Side-chain substitutions in a minibinder against a DUF497-containing protein

Target sequence: MGILGVRYFMPIEFDAVKNAINVAKHGVDFKVVDAFEWDTAVVVEDTRREYGETRLIALGYIGDRLHVLAFTIRDGNIRPISLRKANSREIRRYAEA

Starting binder sequence: MYESLSKEEKRKVIQVAFVKNVYLKIKGEDEEIVRFFKENGLEKLYEGYEKRYNIFKDIYSKR

The predicted pose of the binder on its target:
Amino acid sequence: MGILGVRYFMPIEFDAVKNAINVAKHGVDFKVVDAFEWDTAVVVEDTRREYGETRLIALGYIGDRLHVLAFTIRDGNIRPISLRKANSREIRRYAEA
Amino acid sequence: MYESLSKEEKRKVIQVAFVKNVYLKIKGEDEEIVRFFKENGLEKLYEGYEKRYNIFKDIYSKR
């Protein structure tokens, strides 16, 4: 405890309706976020639109496939907004890093 | 310390470290980001993080 102040981890919590939309749209269940490899991930702010809250994008592996996780932080939790496999441009940019 | 943590605990520490540092970078508090990584024994992760962040930061930014 105490390593990162009050909390040394942020739980993953998601809305079942948003998860159903993500499965329908991308074929990926938010449950797999639990296996997201944060130690090699890149996290940036998504400012492409005015979202009314800070939206973050993480590029990182789940298994052997690079994924793009859009999420926000709310009440100390990571809240997934969308999750999909990375496209070829994102894979190429990740490989350049 | 970090090395003595379980695999699950290590993953959570790294998760928090990356998310917290992106949040601090957005707020323009770079010195606090560096201190955070130093105090938690994560200097090697920070070295790689800044390079990757700079490559990716404009892909998802306002045009």

The site on the DUF497-containing target combined nonpolar residues, including Phe9, Met10, Trp38, Val42, Val44 and Leu59, with charged ones such as Asp39, Arg48, Glu90 and Arg93. The 63-residue binder met it mainly through its first and third helices and its closing loop.

All structures and effects on binding described here came from computation, not experiment. Each round was built on, and compared with, the best design so far, called the reference.

Round 1. The binder received glutamate in place of Arg52, which lay against target Val42 and Ala97, and proline in place of Ser61, which grazed target Thr47 and Arg48. Predicted binding suffered. The variant could not be placed reliably, and neither the charge reversal in the third helix nor the proline in the loop could be singled out.

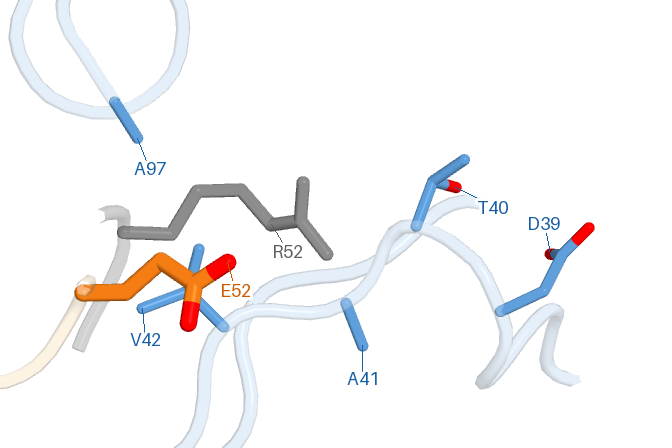
Glutamate (orange) in place of binder Arg52 (gray), with target residues including Asp39, Val42 and Ala97 in blue. In every panel, a dashed line is a polar contact in that particular model; the description keeps to bonds found in a majority of the models.

Round 2. Aspartate was put in place of Tyr60 in the closing loop. The tyrosine contacted target Val44, Asp46, Arg48, Ile57 and Leu59, hydrogen-bonded to Glu90, and paired its backbone with those of Thr47 and Arg48. The computed effect was unfavorable. No dependable structure emerged, but a short acidic side chain would probably cover the nonpolar surface poorly and repel nearby carboxylates.

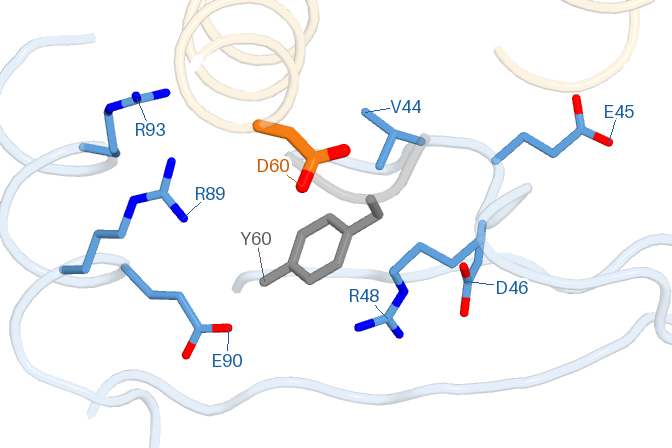
Aspartate in place of Tyr60, overlaid on the earlier pose, with target Val44, Asp46, Arg48 and Glu90.

Round 3. Phenylalanine went in place of Ile59, a third-helix residue touching target Arg93. Introducing it increased predicted affinity, and the variant became the reference. The ring reached target Arg89 and Glu90 as well, suggesting that its broader face suited the aliphatic stems of these charged residues. Binder Arg52 also gained hydrogen bonds to the target backbone at Thr40 and Ala41.

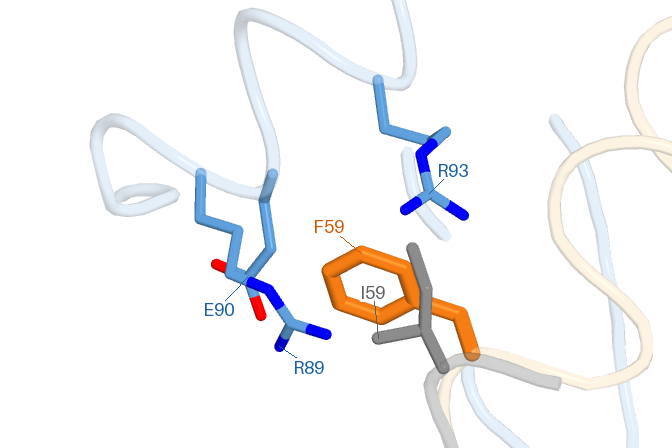
Phenylalanine in place of Ile59, with target Arg89, Glu90 and Arg93.

Round 4. One helical turn earlier, histidine was tried in place of Ile55, which rested on target Arg93, Glu96 and Ala97. Modelled binding was essentially unaffected, and isoleucine stayed. Histidine kept those neighbors and hydrogen-bonded to Arg93, a gain perhaps offset by the cost of removing water from polar groups.

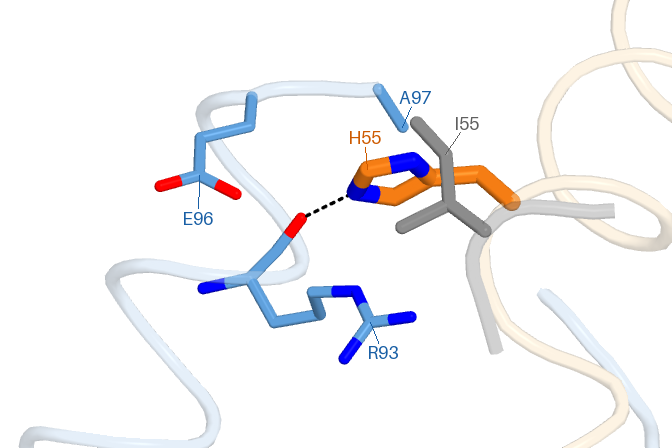
Histidine in place of Ile55, with target Arg93, Glu96 and Ala97.

Round 5. Phenylalanine in place of first-helix Gln15, which touched target Trp38 and Ile78, accompanied glutamate in place of Tyr60, the partner of target Glu90. The predicted effect was strongly unfavorable. The binding geometry was uncertain; an acid at position 60 may again have been unsuitable, but its share of the loss was unknown.

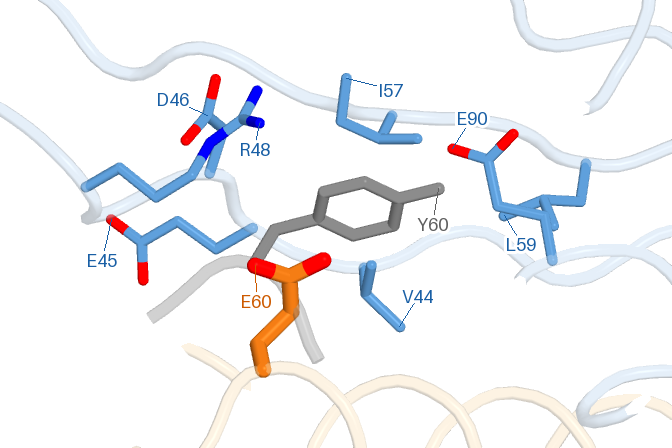
Glutamate in place of Tyr60, overlaid on the earlier pose, with target Arg48, Ile57, Leu59 and Glu90.

Round 6. The binder took isoleucine in place of third-helix Lys57, which brushed target Val44, and glutamate in place of terminal Arg63, which had no lasting contact. Together they decreased predicted affinity. No trustworthy arrangement was found, and the sparse original contacts did not explain the result.

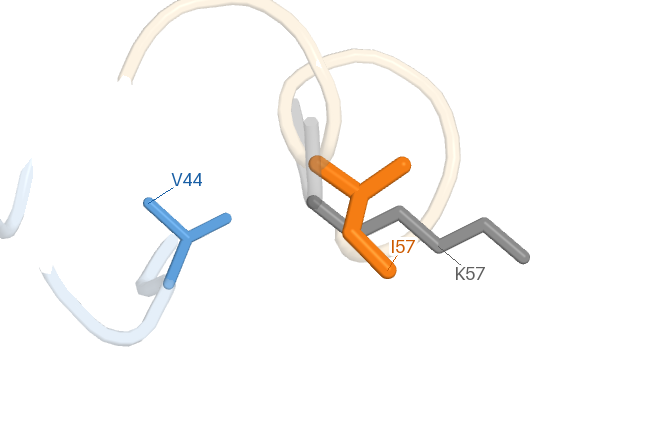
Isoleucine in place of Lys57, with target Val44.

Round 7. Asparagine went in place of second-helix Phe36, which covered target Ile3 and Leu4, and valine in place of Tyr60, whose neighbors included target Ile57 and Leu59. With this pair, computed binding weakened. The new contacts were unresolved, although losing either ring could have reduced nonpolar packing.

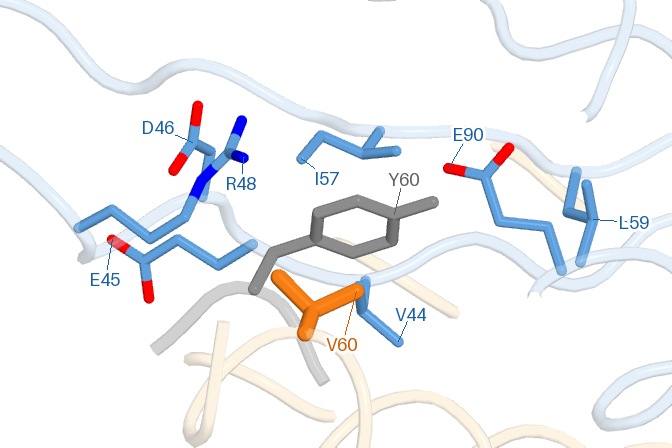
Valine in place of Tyr60, with target Val44, Ile57, Leu59 and Glu90.

Round 8. Phenylalanine was tried in place of Ile55, beside target Arg93, Glu96 and Ala97. The predicted effect was about neutral, and the reference stood. The ring met the same residues, while small gains elsewhere came with lost contacts at binder Arg52. As with histidine, a ring here apparently offered little over isoleucine.

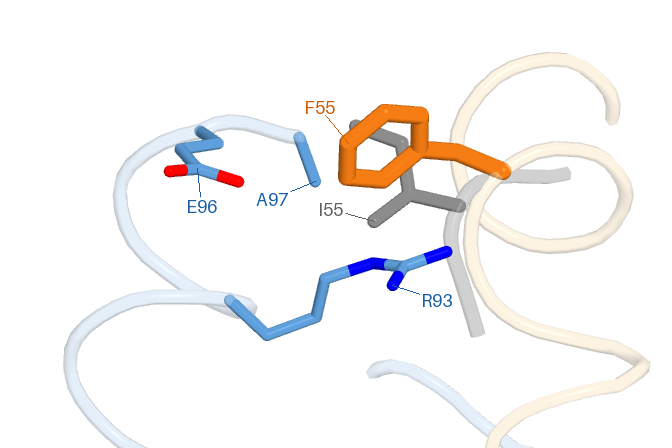
Phenylalanine in place of Ile55, with target Arg93, Glu96 and Ala97.

Round 9. The first helix received isoleucine in place of Val19, which contacted target Met10, Phe71 and Ile73. This left expected affinity roughly unchanged, and valine was retained. Isoleucine exchanged Met10 for Trp38, and target Asp39 gained a salt bridge with binder Arg11 but lost packing with binder Ile14 and Phe18. These shifts plausibly cancelled.

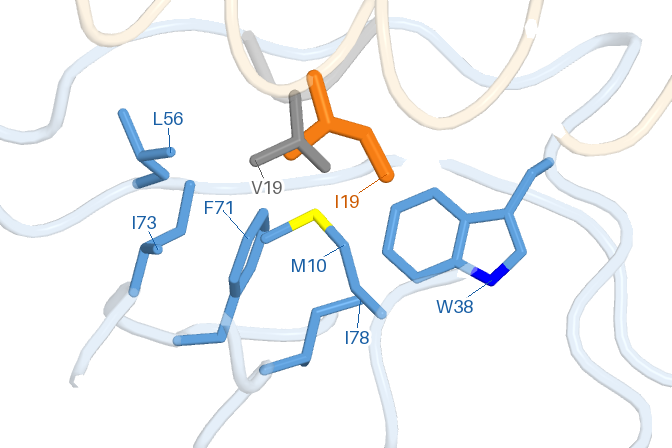
Isoleucine in place of Val19, with target Met10, Trp38, Phe71 and Ile73.

Round 10. In the same helix, valine went in place of Glu9, which touched target Tyr8, and methionine in place of Lys20, which had no regular partner. Predicted binding hardly moved, and neither was kept. Neither new side chain engaged the target consistently, suggesting that the glutamate's contact mattered little.

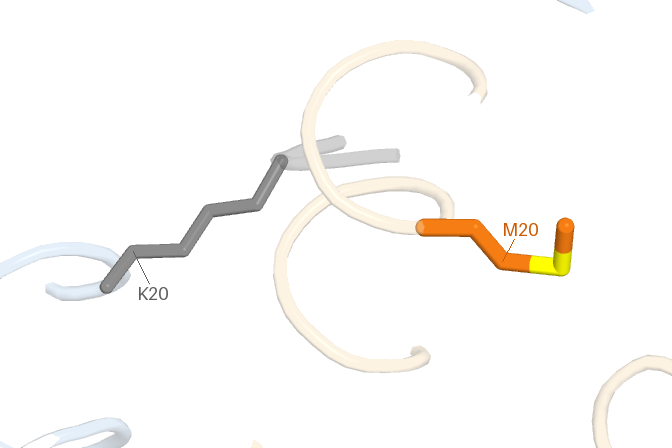
Methionine in place of Lys20, with the old binder overlaid on the new pose and no target residue near enough to draw.

Round 11. Tryptophan was put in place of Lys57, which only skimmed target Val44. The computed effect was strongly unfavorable, and no reliable complex was obtained. So light a contact did not account for the loss. Both variants at this position exchanged a flexible cation for a hydrophobic group, so charge or fit may have mattered.

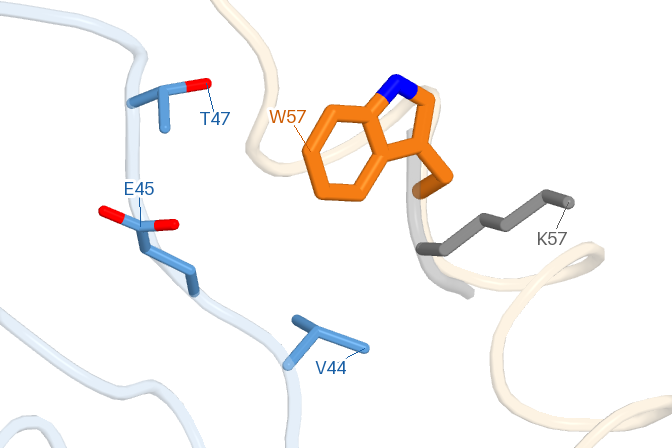
Tryptophan in place of Lys57, with target Val44, Glu45 and Thr47.

Round 12. Arginine in place of Gln15, next to target Trp38 and Ile78, was combined with phenylalanine in place of Tyr60, which hydrogen-bonded to target Glu90. Introducing both lowered predicted affinity. The binder's placement remained doubtful. Loss of the tyrosine hydroxyl was a possible cause, as was the longer, charged residue at position 15.

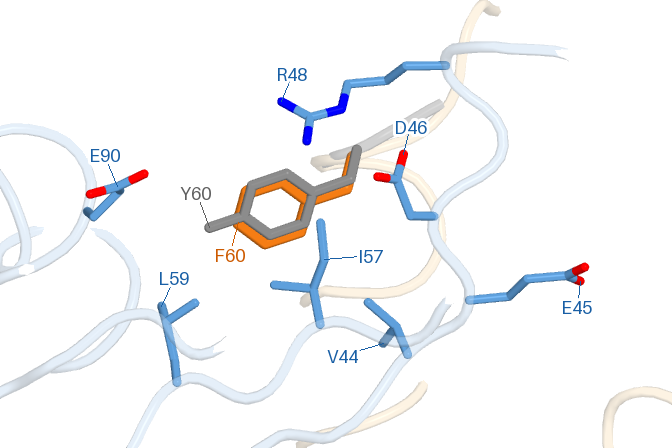
Phenylalanine in place of Tyr60, with target Arg48, Ile57, Leu59 and Glu90.

Round 13. The first helix took leucine in place of Val16, which sat against target Tyr8, Phe9 and Met10, and tyrosine in place of Ile26, which met target Glu45. Modelled binding suffered. Either larger side chain might have crowded the interface, but there was no firm structure to show it.

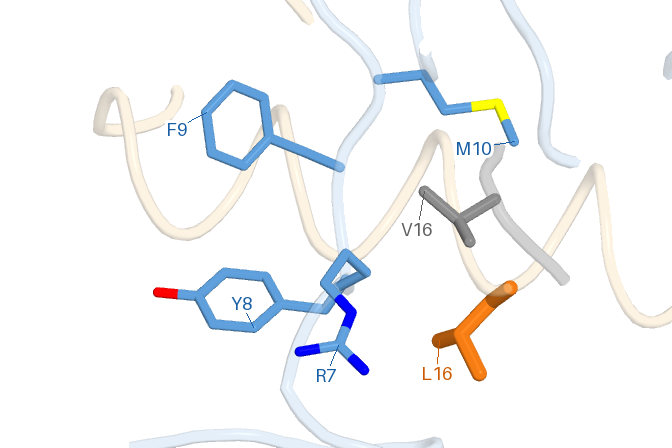
Leucine in place of Val16, overlaid on the earlier pose, with target Arg7, Tyr8, Phe9 and Met10.

Round 14. Also in the first helix, alanine went in place of Phe18, which lay on target Trp38 and Asp39, and glutamine in place of Tyr23, which lay on target Thr54. The predicted effect was strongly favorable, and both entered the reference. Ala18 still touched Trp38, while Gln23 only grazed target Ile73. Binder Ile14 now reached Trp38, and binder Tyr49 hydrogen-bonded to that residue's backbone. Removing bulk may have let the helices settle better, though neither substitution was tested alone.

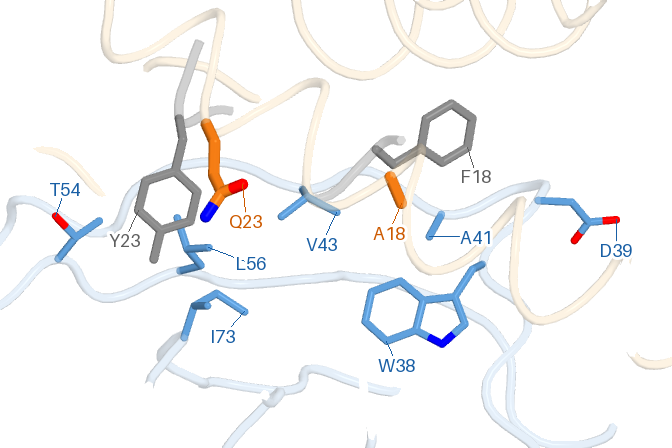
Alanine in place of Phe18 and glutamine in place of Tyr23, with target Trp38, Asp39, Thr54 and Ile73.

Round 15. Alanine was put in place of Ile14, which contacted target Trp38 and Asp39. The substitution increased computed affinity and was carried forward. Alanine kept both partners, and binder Gln15 gained contact with target Phe9, although hydrogen bonds to target Asp34 and Trp38 disappeared, as did Ala18's contact. The contacts alone did not explain the gain; a smaller side chain perhaps fitted more easily.

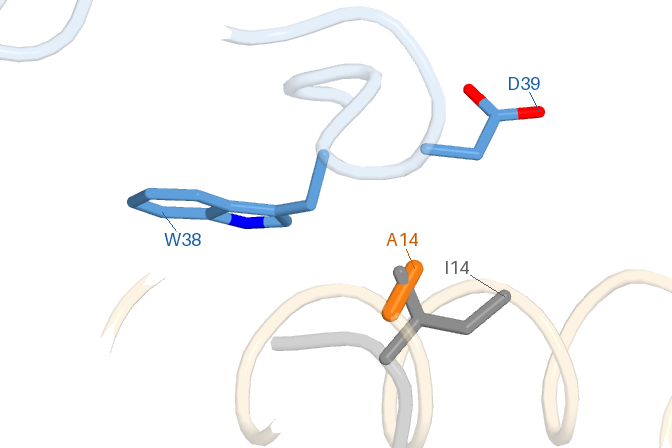
Alanine in place of Ile14, with target Trp38 and Asp39.

Round 16. Methionine went in place of Gln15, which touched target Phe9, Trp38 and Ile78 and hydrogen-bonded to the Met10 backbone, and tryptophan in place of Gln23, which brushed target Ile73. Predicted binding declined. Met15 packed against target Met10, Trp38 and Ile78 without the hydrogen bond, and Trp23 against Thr54 and Ile73. The missing bond or renewed bulk at position 23 may have outweighed the added packing.

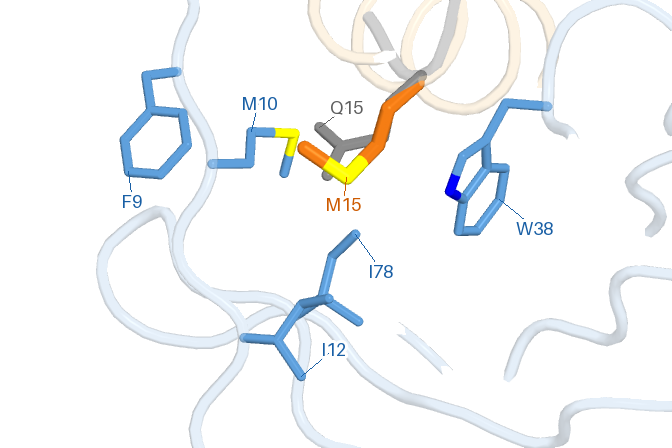
Methionine in place of Gln15, with target Phe9, Met10, Trp38 and Ile78.

The best design was that of round 15, predicted to bind far better than the start. It carried alanine in place of both Ile14 and Phe18, glutamine in place of Tyr23, and phenylalanine in place of Ile59.

Final binder sequence: MYESLSKEEKRKVAQVAAVKNVQLKIKGEDEEIVRFFKENGLEKLYEGYEKRYNIFKDFYSKR

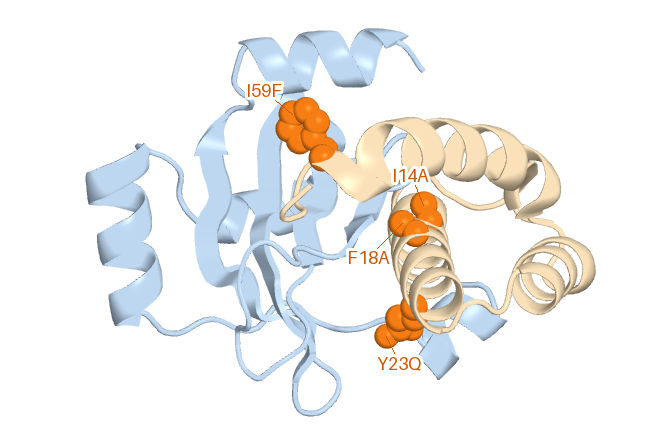
The final complex, with the target pale blue, the binder pale orange and side chains that differ from the start as orange spheres.

For this target, the predictions favored an aromatic ring at binder position 59, against target Arg89, Glu90 and Arg93, and tyrosine at 60, combining nonpolar packing with a hydrogen bond to Glu90. Binder Phe56 added packing nearby, and Arg52 bonded to the target backbone from Asp39 to Ala41. In the first helix, they favored alanine at 14, beside target Trp38, and alanine at 18 together with glutamine at 23, while retaining the hydrogen-bonding Gln15 and compact Val16. Positions 19 and 55 tolerated the alternatives tried without benefit. The predictions argued against an acid at 60 and tryptophan at 57 and, less certainly because the substitutions came in pairs, against reversing the charge at 52, removing the ring at 36 or adding bulk at 15, 16, 23 or 26.